# Designing a minibinder against a Bacteroidota GTP cyclohydrolase

The surface our binder covers on this GTP cyclohydrolase from Bacteroidota is largely helical, with aromatic side chains, lysines and histidines along it. The binder has 94 residues and meets it with three helices. All structures and binding outcomes here are computational predictions, not measurements.

Target sequence: MAFIFPKTLEECFKQIDGFWHDSIKVKVKQWTEDEFSGKAHHGFGMWLRNNWQLWGGSRLSKYFNNLGIFHPDDMSGIILDSYHRYLTGKEIKLEEQINFYQEYWRNANEQNKKK

Starting binder: NRRRRRRRLERMLRKADETLEEFGLAGNPELQAILYTILLVYSSLDDPEEIRDYVLAVEESAEEYHERLPEIPEETLRRVFRRLFEEAERVRRE

Labels such as W47 always denote target residues, while binder residues go by position. Each design makes two substitutions in the current lead, the best binder so far, so neither can take sole credit or blame.

## The aromatic patch and the helix bearing K27

We begin with E to L at position 10 and A to G at position 33. The glutamate grazes the target's H42, and the alanine rests against F19 and W47. Predicted binding is diminished. Leucine packs on H42, but glycine only brushes F44 and W47. Losing the methyl group probably costs both packing and helix stability.

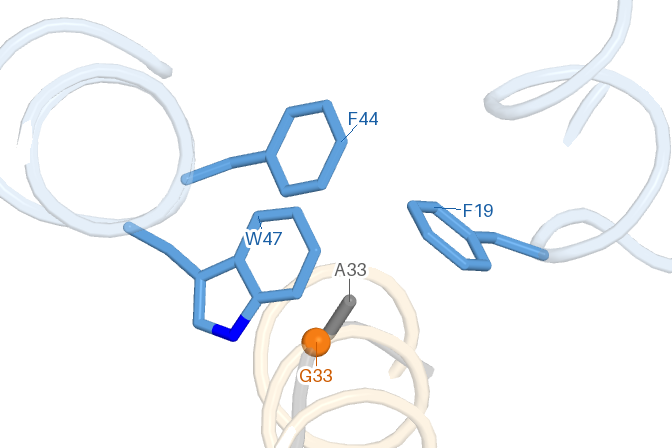
A to G at position 33 beside target F19, F44 and W47, with the old side chain gray, the new one orange and target residues blue. Only one of the repeated predictions is pictured each time, with dashes for its possible hydrogen bonds; the discussion ignores those that don't recur across predictions.

Next come V to L at position 41, which packs against I24 and K27, and E to K at position 50, which forms a salt bridge with K27. What the pair does, basically, is reduce predicted binding sharply. No reliable bound structure emerges, though two lysines facing each other could well repel.

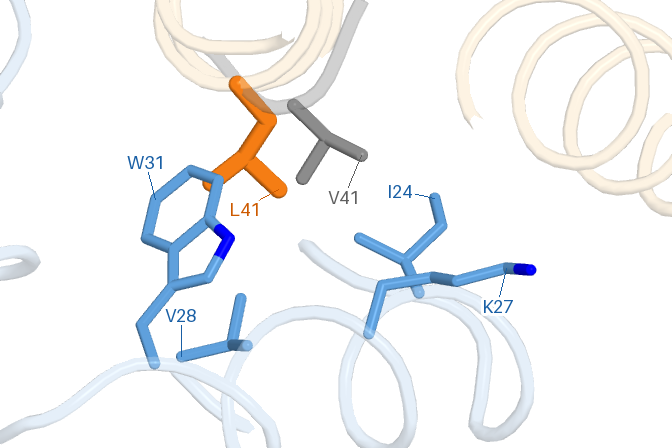
V to L at position 41, near target I24, K27, V28 and W31.

Consider Q to F at position 32 and Y to Q at position 65. The original glutamine hydrogen-bonds to W47, while the tyrosine packs on F19 and H21 and hydrogen-bonds to their backbone. Following these substitutions, the binder is predicted to bind far more weakly. Its placement is uncertain, but phenylalanine cannot make the glutamine's bond, and glutamine lacks the tyrosine's ring and reach.

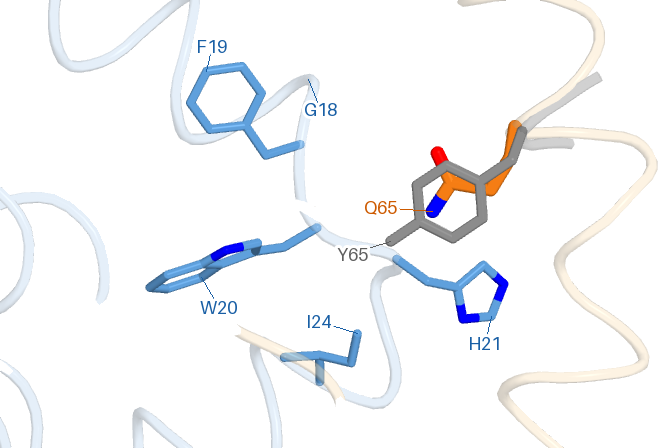
Y to Q at position 65, near target F19, W20 and H21.

Here L to Y at position 13, which lies against G43, is examined with S to T at position 61, which lies against H21. Modelled binding is weakened. Both keep their partners, but packing disappears between position 36 and W47, position 64 and H21, and position 65 and F19. The added bulk may nudge the binder out of place.

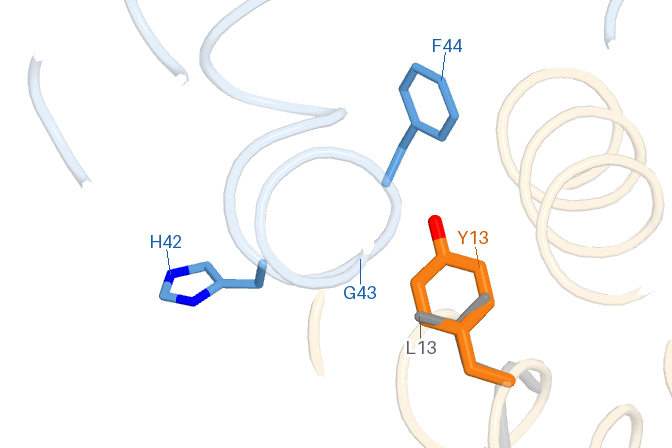
L to Y at position 13, near target H42, G43 and F44.

Now take P to K at position 29 and T to I at position 37. The proline touches F3 and makes a backbone hydrogen bond to W47; the threonine hydrogen-bonds to W20 and packs on W20 and F44. Together the substitutions boost predicted binding, and this design becomes the current lead. Lysine keeps the backbone bond but leaves F3, and position 41 loses I24. Isoleucine trades the W20 hydrogen bond for packing across F19, W20, I24 and F44, which may suit these hydrophobic surroundings.

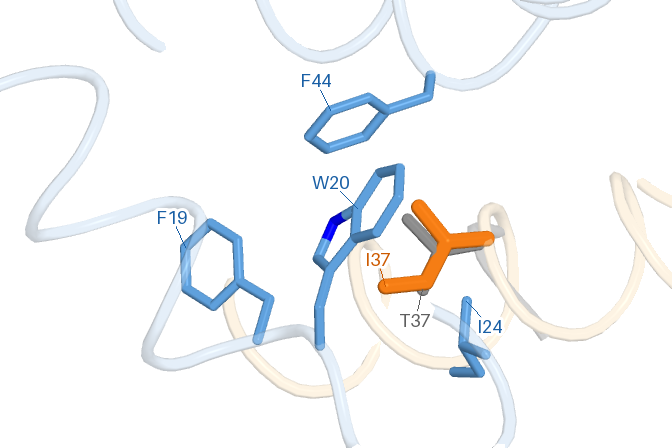
T to I at position 37, among target F19, W20, I24 and F44.

## The W31 side and the loop around H21

The next design has S to R at position 44, which touches W31, and E to D at position 50, the salt-bridge partner of K27. It is expected to bind more weakly than the current lead. Arginine keeps W31 but brings its positive charge close to K39, and the shorter aspartate hardly reaches K27. Either could contribute.

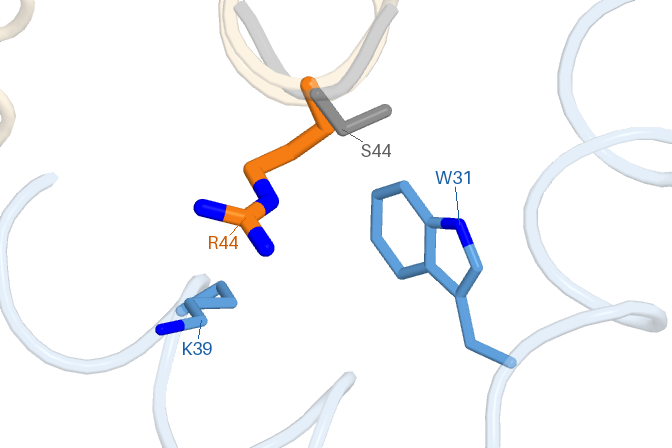
S to R at position 44, beside target W31 and K39.

Here S to V at position 44, beside W31, is examined with Y to R at position 65, which holds F19 and H21. Predicted binding is diminished. Valine touches W31 and K39. Arginine hydrogen-bonds to the backbone of G18 and F19 and packs on W20 and H21, but a flexible chain may be a poor substitute for a ring against F19.

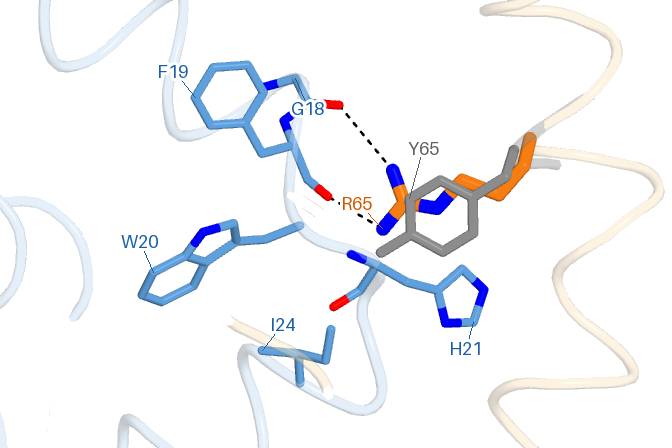
Y to R at position 65, near target G18, F19, W20 and H21.

Consider Y to F at position 36, which packs on G43 and W47, and R to Q at position 68, which touches G18 and hydrogen-bonds to its backbone. What they do, basically, is cut predicted binding greatly. Phenylalanine loses G43, while glutamine keeps both G18 interactions. So small a change in contacts does not explain the drop.

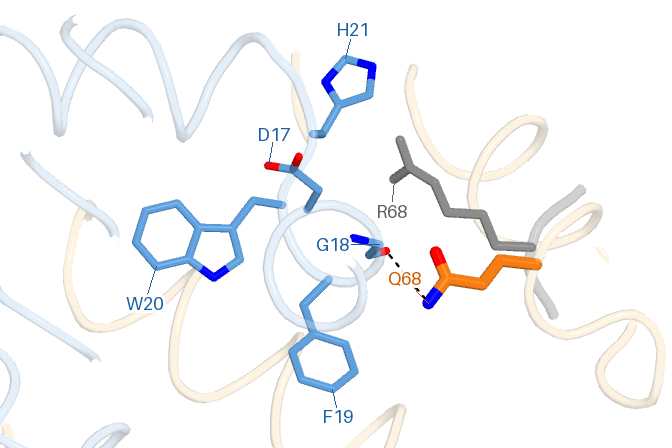
R to Q at position 68, near target D17, G18 and F19.

## Along the binder's second helix

We turn to E to D at position 10, at the fringe of H42, and A to N at position 33, against F19 and W47. Following these substitutions, modelled binding is far weaker. The complex cannot be placed with confidence; a polar amide may be ill suited to lying between aromatic rings.

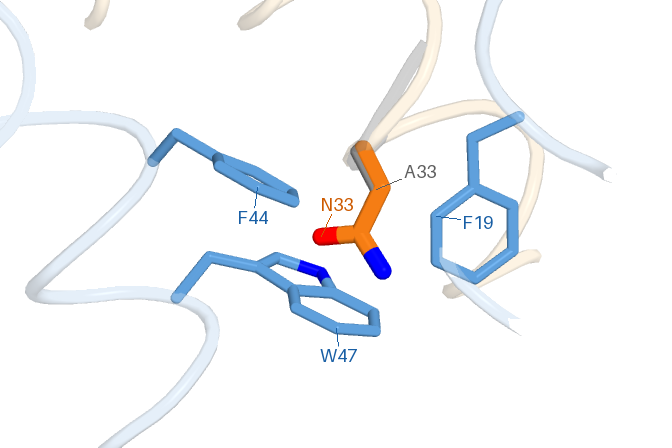
A to N at position 33, overlaid on the earlier design's pose near target F19, F44 and W47.

Here K to I at position 29, whose backbone bonds to W47, is examined with E to L at position 50, which pairs with K27. Predicted binding is greatly diminished, with no dependable pose. Removing the negative charge opposite K27 is a plausible cause.

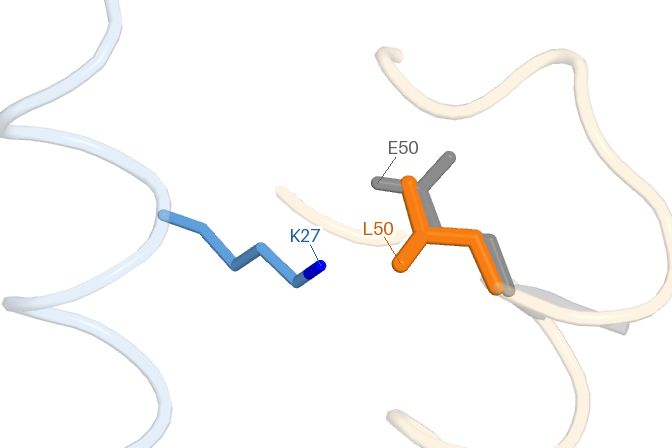
E to L at position 50, overlaid on the earlier design's pose beside target K27.

Next are L to I at position 40, nestled among W31, F36, K39 and A40, and Y to I at position 65, against F19 and H21. They reduce predicted binding severely, leaving the binding mode unresolved. Isoleucine branches nearer the backbone than leucine and may fit that pocket poorly, and it cannot make tyrosine's side-chain hydrogen bonds.

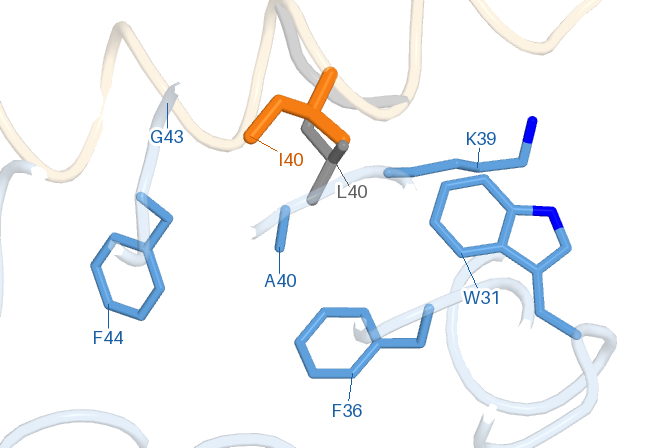
L to I at position 40, among target W31, F36, K39 and A40.

Take R to H at position 6, which packs on H42, and V to S at position 41, which packs on K27. Following this pair, the binder is expected to bind much more weakly. Histidine adds a hydrogen bond to H42, but serine only skims I24, V28 and W31, probably underfilling a hydrophobic site.

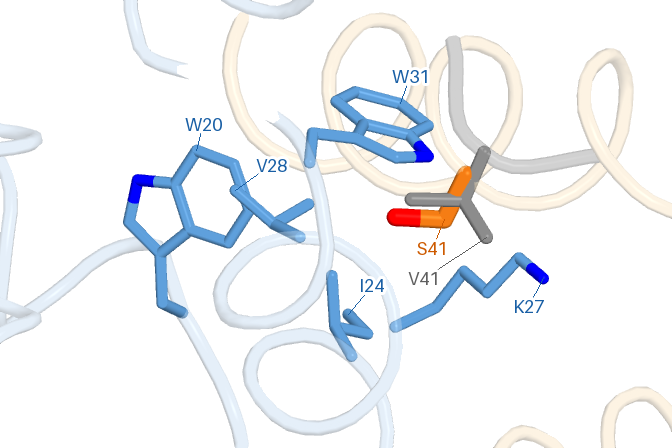
V to S at position 41, near target I24, K27, V28 and W31.

Here K to T at position 29, with its backbone bond to W47, is examined with V to F at position 41, against K27. Computed binding falls steeply, and no trustworthy arrangement is found. Alongside leucine and serine, this suggests that position 41 needs a close match to valine's size and shape.

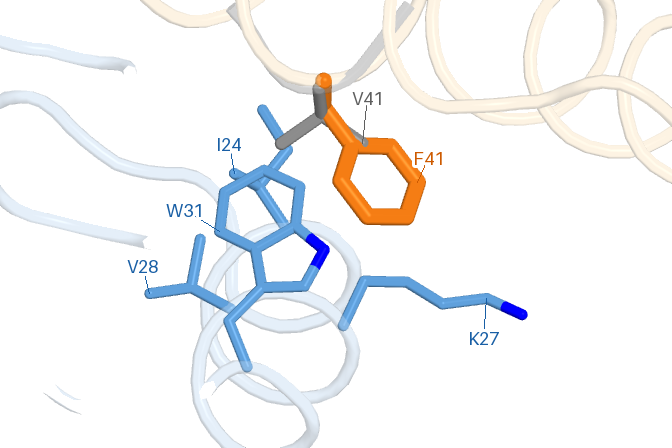
V to F at position 41, near target I24, K27, V28 and W31.

## W20 and the target's N-terminal loop

Now consider I to S at position 37, which packs on F19, W20, I24 and F44, and R to K at position 68, which touches and hydrogen-bonds to G18. What they do, basically, is boost predicted binding, giving a new current lead. Serine restores the hydrogen bond to W20, and lysine keeps the bond to G18. Position 41 regains I24 and position 44 reaches K39, though position 36 leaves G43. A smaller residue at 37 may let the helix settle differently, so broad packing there seems dispensable.

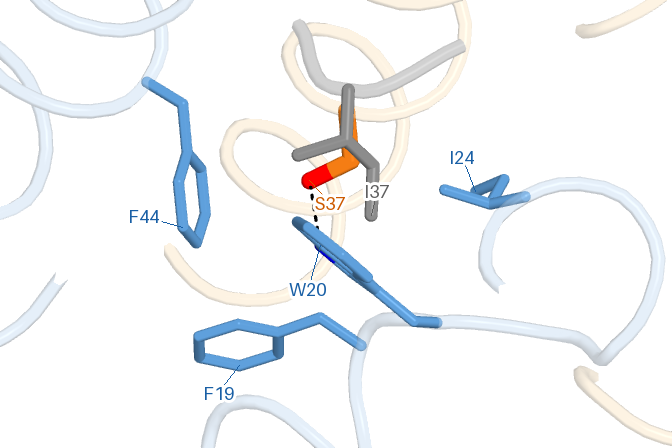
I to S at position 37, among target F19, W20, I24 and F44.

Next come E to D at position 30, which touches F19, and V to I at position 58, which grazes S23. Following these substitutions, the binder is predicted to bind more strongly, and it becomes the current lead. Aspartate contacts both F3 and F19, isoleucine reaches I24, and positions 68 and 69 also meet F3. The gain plausibly comes from closer packing around F3 and I24.

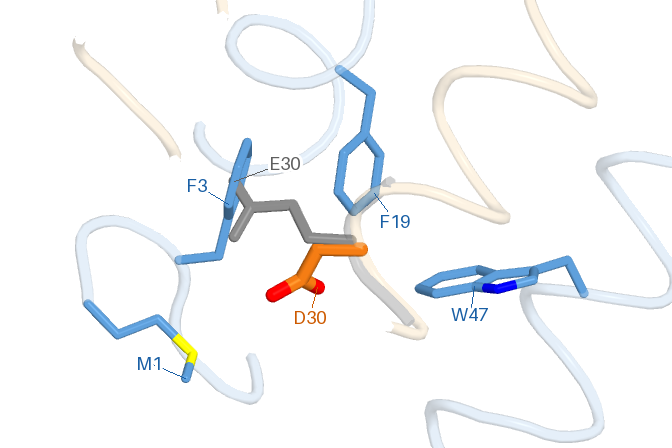
E to D at position 30, near target F3, F19 and W47.

Here A to L at position 33, against F19 and W47, is examined with V to W at position 41, against I24 and K27. Predicted binding is greatly diminished. There is no credible pose to inspect, but tryptophan is probably far too large for valine's place.

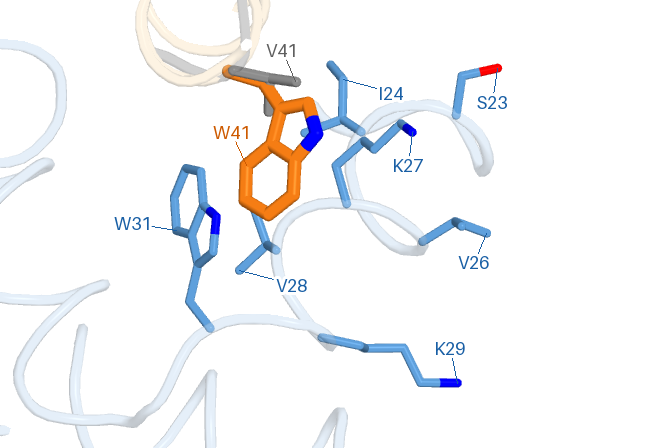
V to W at position 41, overlaid on the earlier design's pose near target I24, K27, V28 and W31.

Consider K to P at position 29, whose backbone bonds to W47, and A to F at position 33, beside F19 and W47. Their effect is to reduce modelled binding. Proline touches F3 but lacks the W47 bond, and phenylalanine spreads over I16, F19, W20, F44 and W47. Some contacts appear elsewhere, yet position 58 loses I24, and positions 68 and 69 lose F3. The ring may be lifting the third helix away.

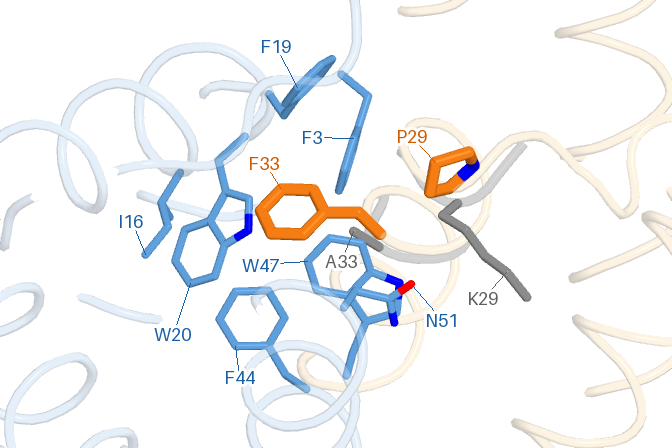
A to F at position 33 and K to P at position 29, near target F3, F19, F44 and W47.

Now take D to W at position 30, on F3 and F19, and A to I at position 33, on F19 and W47. Following these, predicted binding is weaker. Tryptophan covers M1, A2, F3, Q15 and F19, and isoleucine adds F44. However, position 29 loses its W47 bond, and position 68 exchanges its packing on F3 and G18 for a hydrogen bond to G18. Again, bulk seems to displace existing interactions.

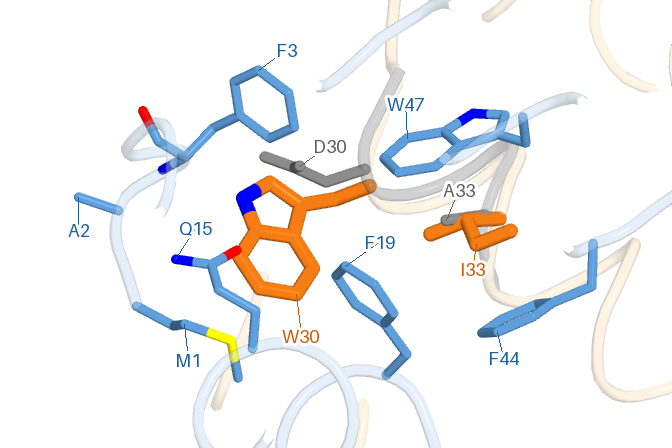
D to W at position 30 and A to I at position 33, near target F3, Q15, F19, F44 and W47.

## The rim at K27 and H21

Here E to D at position 50, salt-bridged to K27, is examined with E to N at position 64, hydrogen-bonded to H21. Predicted binding is essentially unaffected, and the current lead stays. Aspartate scarcely touches K27, and asparagine simply packs on H21. Neither bond appears essential, which makes arginine at position 44 the likelier culprit in the earlier design with this aspartate.

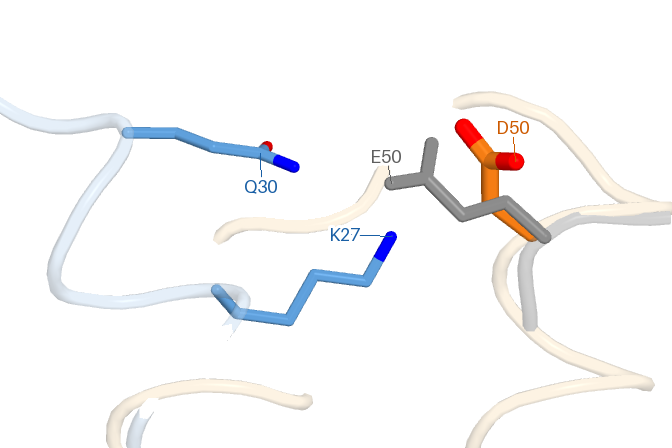
E to D at position 50, near target K27 and Q30.

## The whole interface

The best design overall is the one that introduces D at position 30 and I at position 58. It also carries forward K at 29, S at 37 and K at 68. It is predicted to bind far better than the starting binder, and its interface is modelled with confidence.

Final binder: NRRRRRRRLERMLRKADETLEEFGLAGNKDLQAILYSILLVYSSLDDPEEIRDYVLAIEESAEEYHEKLPEIPEETLRRVFRRLFEEAERVRRE

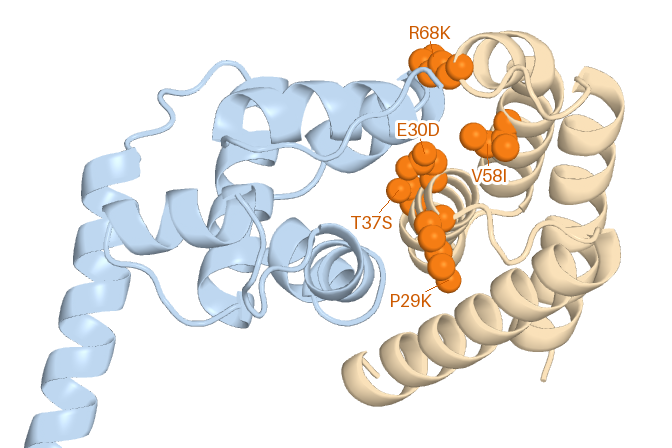
The final complex, with the target pale blue, the binder pale orange and side chains that differ from the start as orange spheres.

Since substitutions come in pairs, preferences at single positions remain inferences. Along the second helix, the predictions favor a close fit: alanine at 33 against F19 and W47, serine at 37 bonding to W20, leucine at 40 by W31 and F36, and valine at 41 against I24 and K27. They also favor keeping glutamine at 32 and tyrosine at 36 on W47, with lysine at 29 and aspartate at 30 near the helix's start.

On the third helix, they favor an acidic residue at 50 opposite K27, isoleucine at 58 on I24, tyrosine at 65 holding F19 and H21, and lysine at 68 by F3 and G18. They disfavor positive charge facing K27 or K39, resizing positions 33 or 41, and bulky additions that gain local contacts while displacing others.